# Substitutions in a nanobody against a Nitrosopumilus output domain-containing protein

The target was a Nitrosopumilus output domain-containing protein from Thermoprotei.

Target sequence: MSRSASLVKRKLEVIYEKFINLQGADFERVLQFHMSLRNIKNVKEVFVKEPLKFKEAFIDIFGEAAWYIMLDVLKNICRKAGIEEKMLEELFGLNRNEKEGDILQNI

Starting nanobody, numbered sequentially: QVQLQESGGGLVQAGGSLRLSCAASGSISSINFMGWYRQAPGKQRELLASIPRFGNTEYADSVKDRFTISRDNAKNTVYLQINSLKPEDTAVYYCNSLVFALHRGLRTYWGQGTQVTVSS

Every structure and binding effect here was predicted by computation, not measured.

## Phenylalanine 33 to tyrosine

The binder's Phe33, in CDR1, lay against target His34, Ile61 and Phe62. With tyrosine in place, the binder was predicted to match the starting design, which remained the reference (the best design so far). Tyr33 hydrogen-bonded to His34 and reached target Val30 but left Ile61, apparently an even trade.

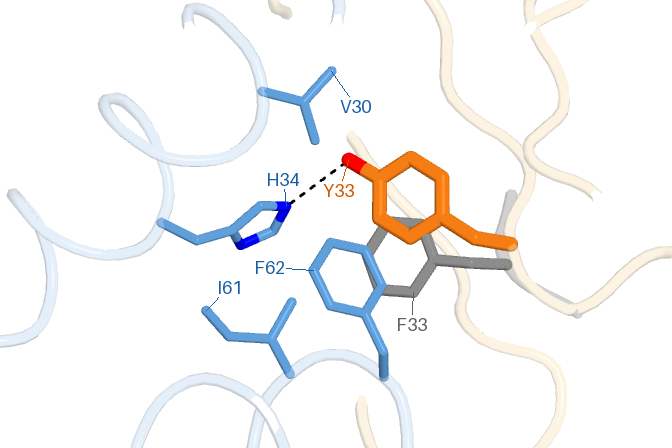
Phenylalanine 33 to tyrosine, with the old side chain gray, the new one orange, and target Val30, His34, Ile61 and Phe62 blue. In every panel, a dashed line is a polar contact in that particular model; the text counts only contacts that most of the models share.

## Serine 50 to leucine, leucine 98 to glutamine

Ser50 in CDR2 grazed target His34, while Leu98 in CDR3 rested on target Phe27 and Phe62. Benchmarked against the reference, this variant ranked far lower for predicted binding. No reliable pose emerged. A polar amide between aromatic rings could be costly, as could crowding at position 50, but neither was tested alone.

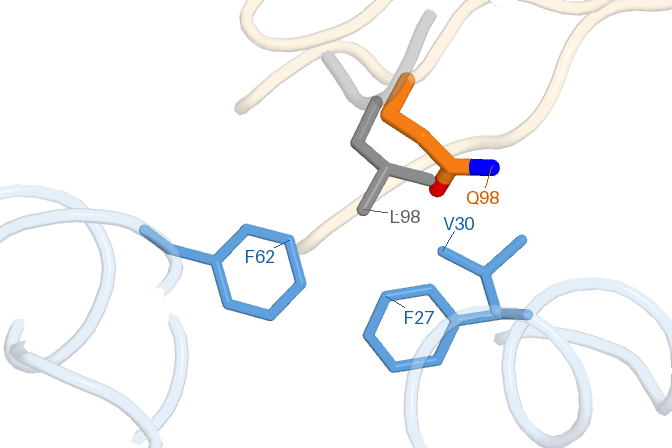
Leucine 98 to glutamine, with target Phe27, Val30 and Phe62.

## Threonine 108 to glutamine

Thr108 in CDR3 sat against target Asp26. When it became glutamine, modelled binding went down. Gln108 only brushed target Asp26, Phe27 and Val30, suggesting that a long, flexible side chain settled here less well than compact threonine.

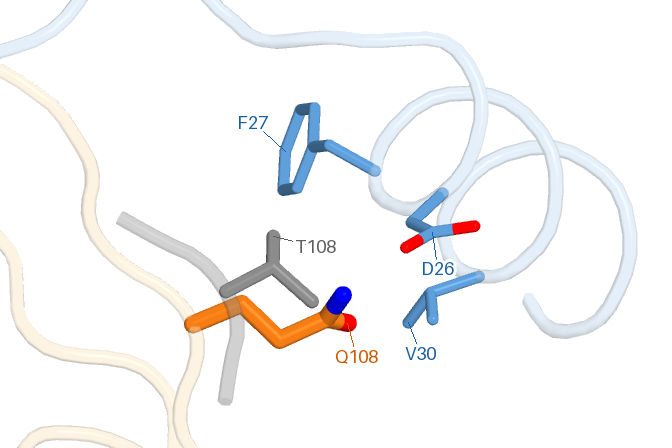
Threonine 108 to glutamine, with target Asp26, Phe27 and Val30.

## Proline 52 to phenylalanine

Pro52 in CDR2 scarcely reached target Ile61. With phenylalanine there, the binder was predicted to underperform the reference. The new ring met target His34, Ile61 and Phe62, but the binder's Phe33 lost Phe62. The two binder rings may have competed for one patch.

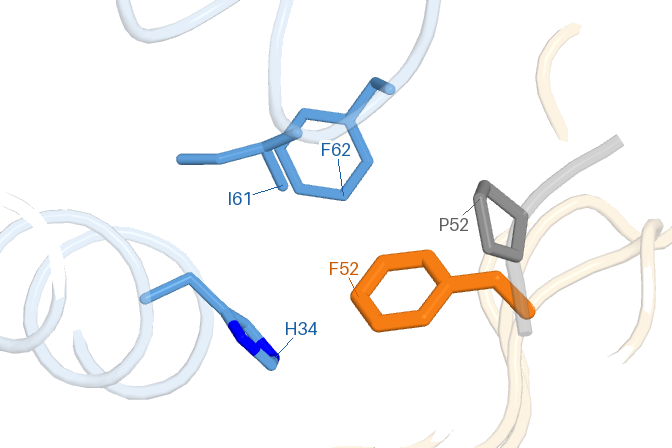
Proline 52 to phenylalanine, with target His34, Ile61 and Phe62.

## Serine 50 to asparagine, phenylalanine 100 to isoleucine

Ser50 lightly touched target His34, and Phe100 in CDR3 covered target Phe58, Phe62, Ala66 and Ile69. The variant ranked below the reference for computed binding. Asn50 leaned on His34, while Ile100 kept only Ala66 and Ile69. Lost aromatic packing is a plausible cause, though the asparagine may have contributed.

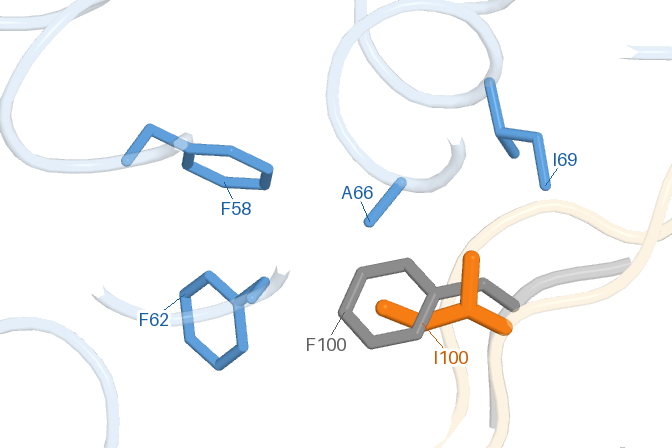
Phenylalanine 100 to isoleucine, with target Phe58, Phe62, Ala66 and Ile69.

## Phenylalanine 100 to methionine, leucine 106 to asparagine

Phe100 occupied the patch around target Phe58, while Leu106, also in CDR3, contacted target Phe19, Gln23, Phe27 and Met70. With both replaced, predicted binding stayed about level, and the reference was kept.

The pose shifted: Asn106 had no stable partner, Met100 took over Phe19, Phe27 and Met70, and binder Ile31 reached target Phe62, Ala66 and Ile69. Covering much of the same hydrophobic surface by other means probably compensated.

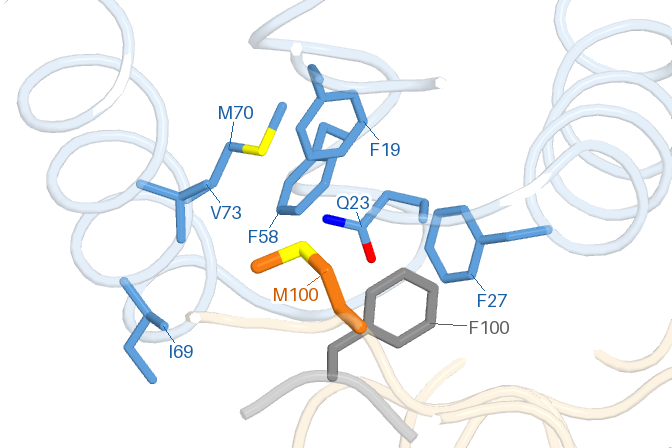
Phenylalanine 100 to methionine, with the old binder overlaid on the new pose and target residues including Phe19, Phe27, Phe58 and Met70.

## Leucine 106 to phenylalanine

Leu106 lay among target Phe19, Gln23, Phe27 and Met70, with a backbone hydrogen bond to Gln23. With phenylalanine in place, the binder was predicted to outbind the reference, and this variant replaced it. Phe106 kept those contacts and added target Phe58, Ala66 and Ile69. In this setting, the larger ring likely filled the hydrophobic space between the target's helices more completely.

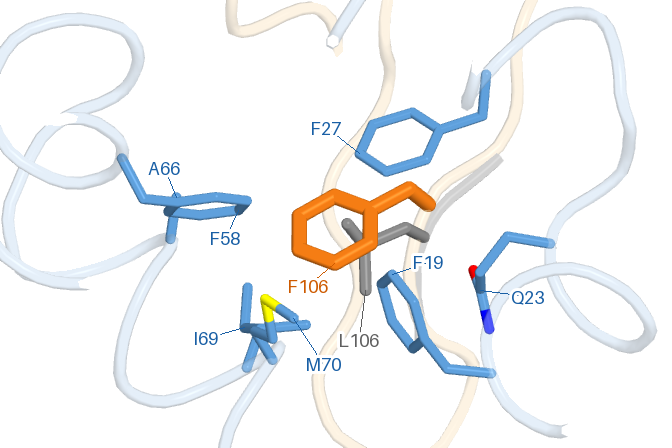
Leucine 106 to phenylalanine, with target Phe19, Gln23, Phe27, Phe58, Ala66, Ile69 and Met70.

## Glycine 105 to tryptophan

Gly105 in CDR3 skimmed target Gln23, Ile69 and Val73. Against the new reference, the tryptophan variant ranked far lower for predicted binding. Trp105 contacted target Gln23, Phe27, Phe58 and Ile69, but binder His103 lost its hydrogen bonds to target Asp72. The added packing apparently came at the expense of the loop's fit.

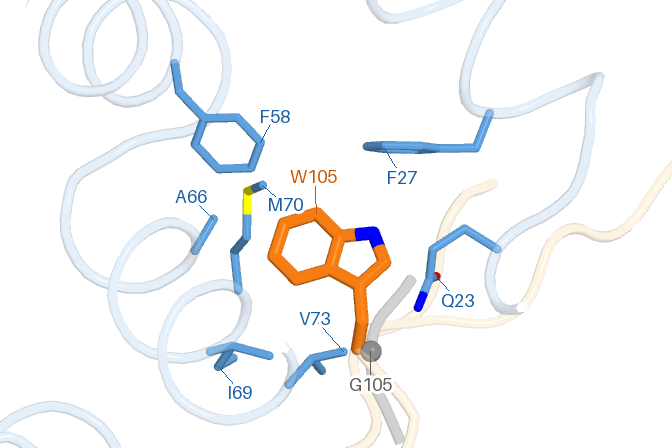
Glycine 105 to tryptophan, with target residues including Gln23, Phe27, Phe58 and Ile69.

## Glycine 105 to isoleucine

The same lightly contacting glycine was next changed to isoleucine. Modelled binding fell sharply. Ile105 only grazed target Leu22 and Gln23, and target Asp72 lost its packing with binder Leu102 and its backbone hydrogen bond with binder His103. Both replacements disturbed this anchor, so the loop probably depends on glycine's small size or backbone freedom.

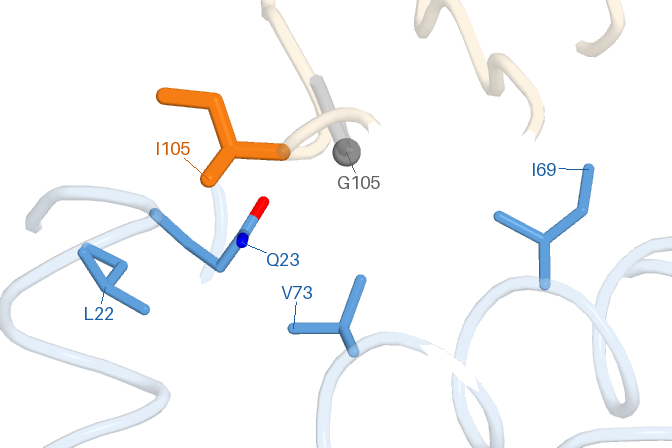
Glycine 105 to isoleucine, with target Leu22, Gln23, Ile69 and Val73.

## Proline 52 to threonine, glutamate 58 to isoleucine

In the reference's CDR2, Pro52 had no lasting contact, and Glu58 formed a salt bridge with target Arg38 while lying near target Asp60. With both substitutions, the binder was predicted to outbind the reference, so both were carried forward.

Thr52 brushed target Ile61 and Phe62, and Ile58 settled on Ile61. Hydrophobic contact and relief from Asp60's like charge may have outweighed the lost salt bridge, although threonine's share could not be separated.

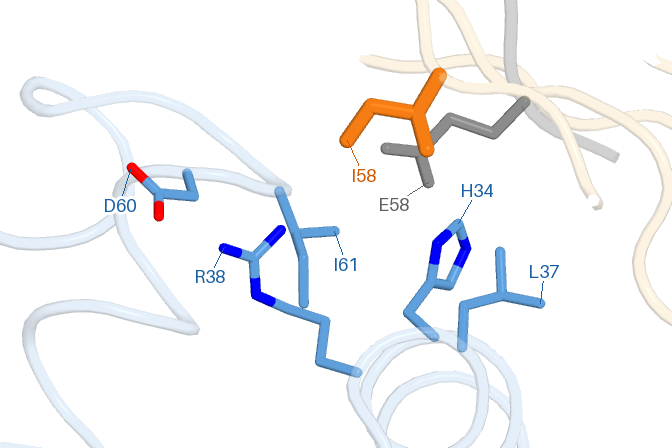
Glutamate 58 to isoleucine, with target His34, Leu37, Arg38, Asp60 and Ile61.

## Phenylalanine 33 to tyrosine, phenylalanine 106 to isoleucine

Binder Phe33 touched target His34, Ile61 and Phe62, and Phe106 spanned the pocket from target Phe19 to Ile69. This variant ranked about equally for predicted binding, leaving the reference unchanged. Tyr33 again hydrogen-bonded to His34, while Ile106 held only target Phe19, Gln23 and Phe27. Gains elsewhere, including a hydrogen bond from binder Asn56 to the backbone of target Asp60, may have offset the smaller footprint.

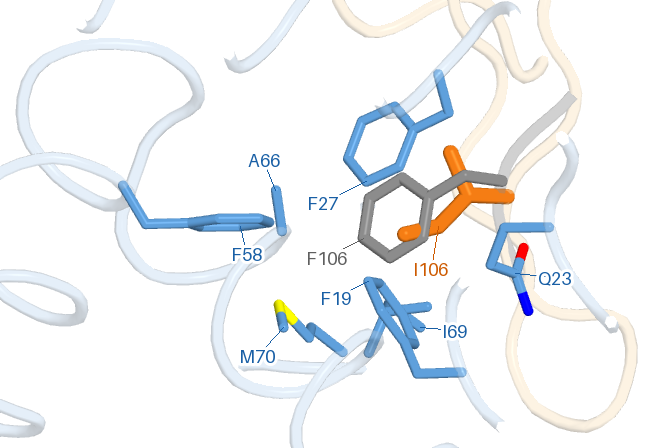
Phenylalanine 106 to isoleucine, with target residues including Phe19, Gln23, Phe27 and Ile69.

## Phenylalanine 33 to threonine, alanine 101 to valine

Binder Phe33 bridged target His34, Ile61 and Phe62, whereas Ala101 in CDR3 just reached target Ile69. When both were substituted, computed binding went down. The pose moved, Thr33 retained only Phe62, and Val101 stayed marginal. Losing the ring seems the likelier cause, though this pair cannot establish that.

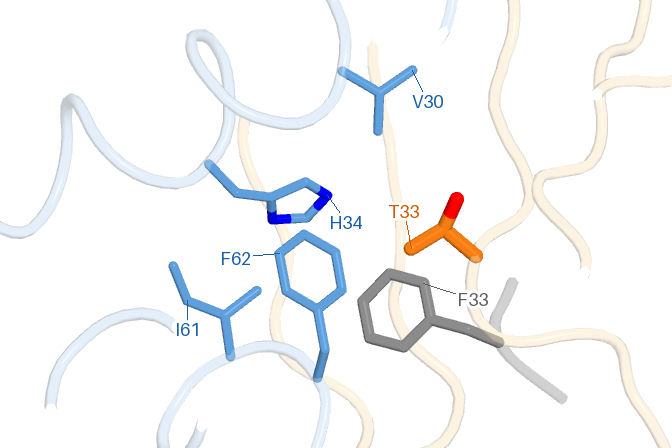
Phenylalanine 33 to threonine, with target Val30, His34, Ile61 and Phe62.

## Isoleucine 28 to threonine, phenylalanine 33 to threonine

Ile28 in CDR1 made no consistent target contact, while binder Phe33 rested on target His34, Ile61 and Phe62. With threonine at both sites, the binder was predicted to fall far short of the reference. Thr33 merely skimmed the surface, and binder Ile58 lost Ile61, so the patch was probably underfilled. Thr28 found no partner either, and the contacts do not explain why this drop was larger than the previous one.

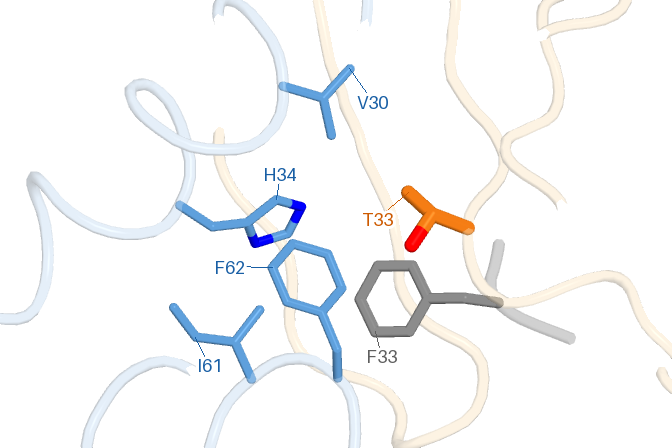
Phenylalanine 33 to threonine in the Thr28 variant, with target Val30, His34, Ile61 and Phe62.

## Tyrosine 59 to phenylalanine, alanine 101 to valine

Tyr59 in CDR2 had no regular target partner, and Ala101 grazed target Ile69. Benchmarked against the reference, this variant ranked higher for predicted binding and took its place.

Phe59 and Val101 only brushed target Leu37 and Ile69, respectively, so direct contacts explain little. Elsewhere, binder Ser50 gained a hydrogen bond to target His34, and binder Leu98 and Leu102 reached target Val30 and Tyr68, respectively. Either substitution, or both, may have adjusted how the loops sat.

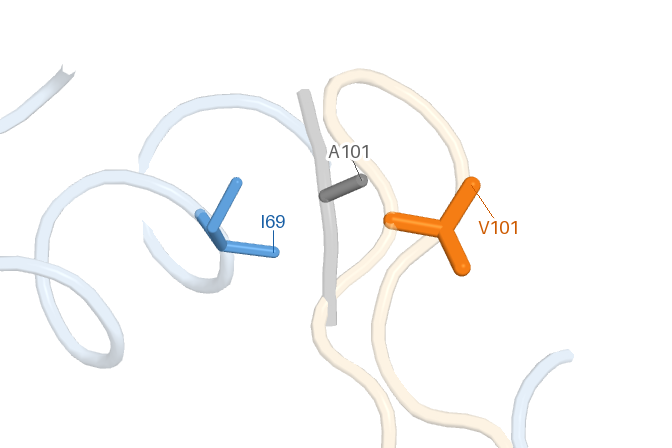
Alanine 101 to valine, with target Ile69.

## Phenylalanine 33 to isoleucine

Binder Phe33 still lay on target His34, Ile61 and Phe62. When it alone became isoleucine, predicted binding dropped steeply. Ile33 kept His34 and Phe62, but both it and binder Ile58 were now off Ile61. Since tyrosine had been tolerated, the site appears to need a broad aromatic ring beyond simple hydrophobicity.

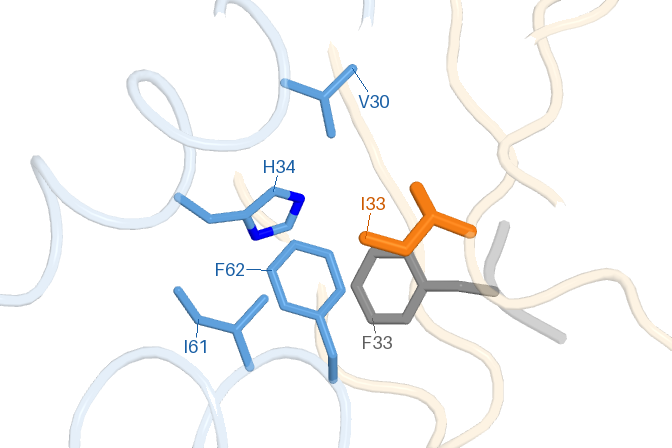
Phenylalanine 33 to isoleucine, with target Val30, His34, Ile61 and Phe62.

## Threonine 108 to asparagine

Thr108 rested against target Asp26. With asparagine in place, the binder was predicted to underperform the reference. Asn108 and binder Trp110 both hydrogen-bonded to Asp26, but binder Leu98 lost target Val30. Such bonds must compete with water, and they probably did not repay the loss of threonine's close fit.

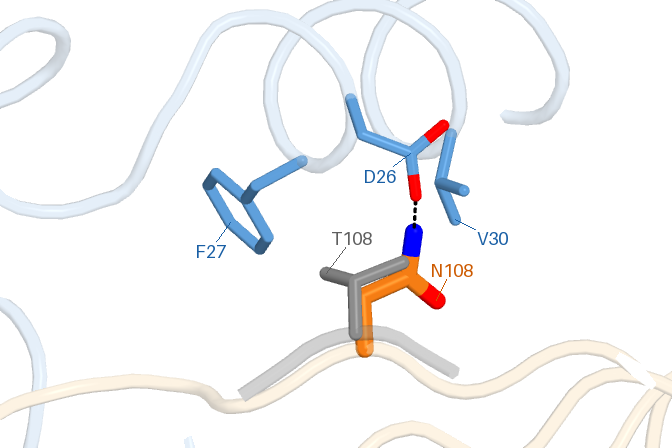
Threonine 108 to asparagine, with target Asp26, Phe27 and Val30.

## The final design and what this target wants

The best design combined proline 52 to threonine, glutamate 58 to isoleucine, tyrosine 59 to phenylalanine, alanine 101 to valine and leucine 106 to phenylalanine. It ranked far above the start for predicted binding, with a confidently modelled interface.

Final sequence: QVQLQESGGGLVQAGGSLRLSCAASGSISSINFMGWYRQAPGKQRELLASITRFGNTIFADSVKDRFTISRDNAKNTVYLQINSLKPEDTAVYYCNSLVFVLHRGFRTYWGQGTQVTVSS

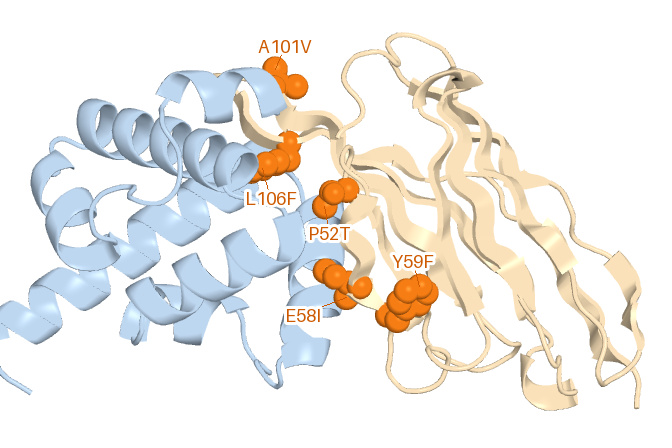
The final complex, with the target pale blue, the binder pale orange and side chains that differ from the start as orange spheres.

The predictions favored hydrophobic coverage of the target's helices. That meant an aromatic ring at binder position 33 against target His34 and Phe62, and phenylalanine at 106 among target Phe19, Phe27, Phe58 and Met70, although smaller residues at 106 broke even when paired with another substitution. Binder Leu98 and Phe100 completed this surface, but were only varied in pairs. Likewise, Thr52 with Ile58, and Phe59 with Val101, were favored as pairs.

Around that core, the predictions favored glycine at 105, preserving the bonds between binder His103 and target Asp72, and compact threonine at 108 against target Asp26. They argued against threonine or isoleucine at 33, phenylalanine at 52, bulk at 105, amides at 108, and combining Leu50 with Gln98 or Asn50 with Ile100.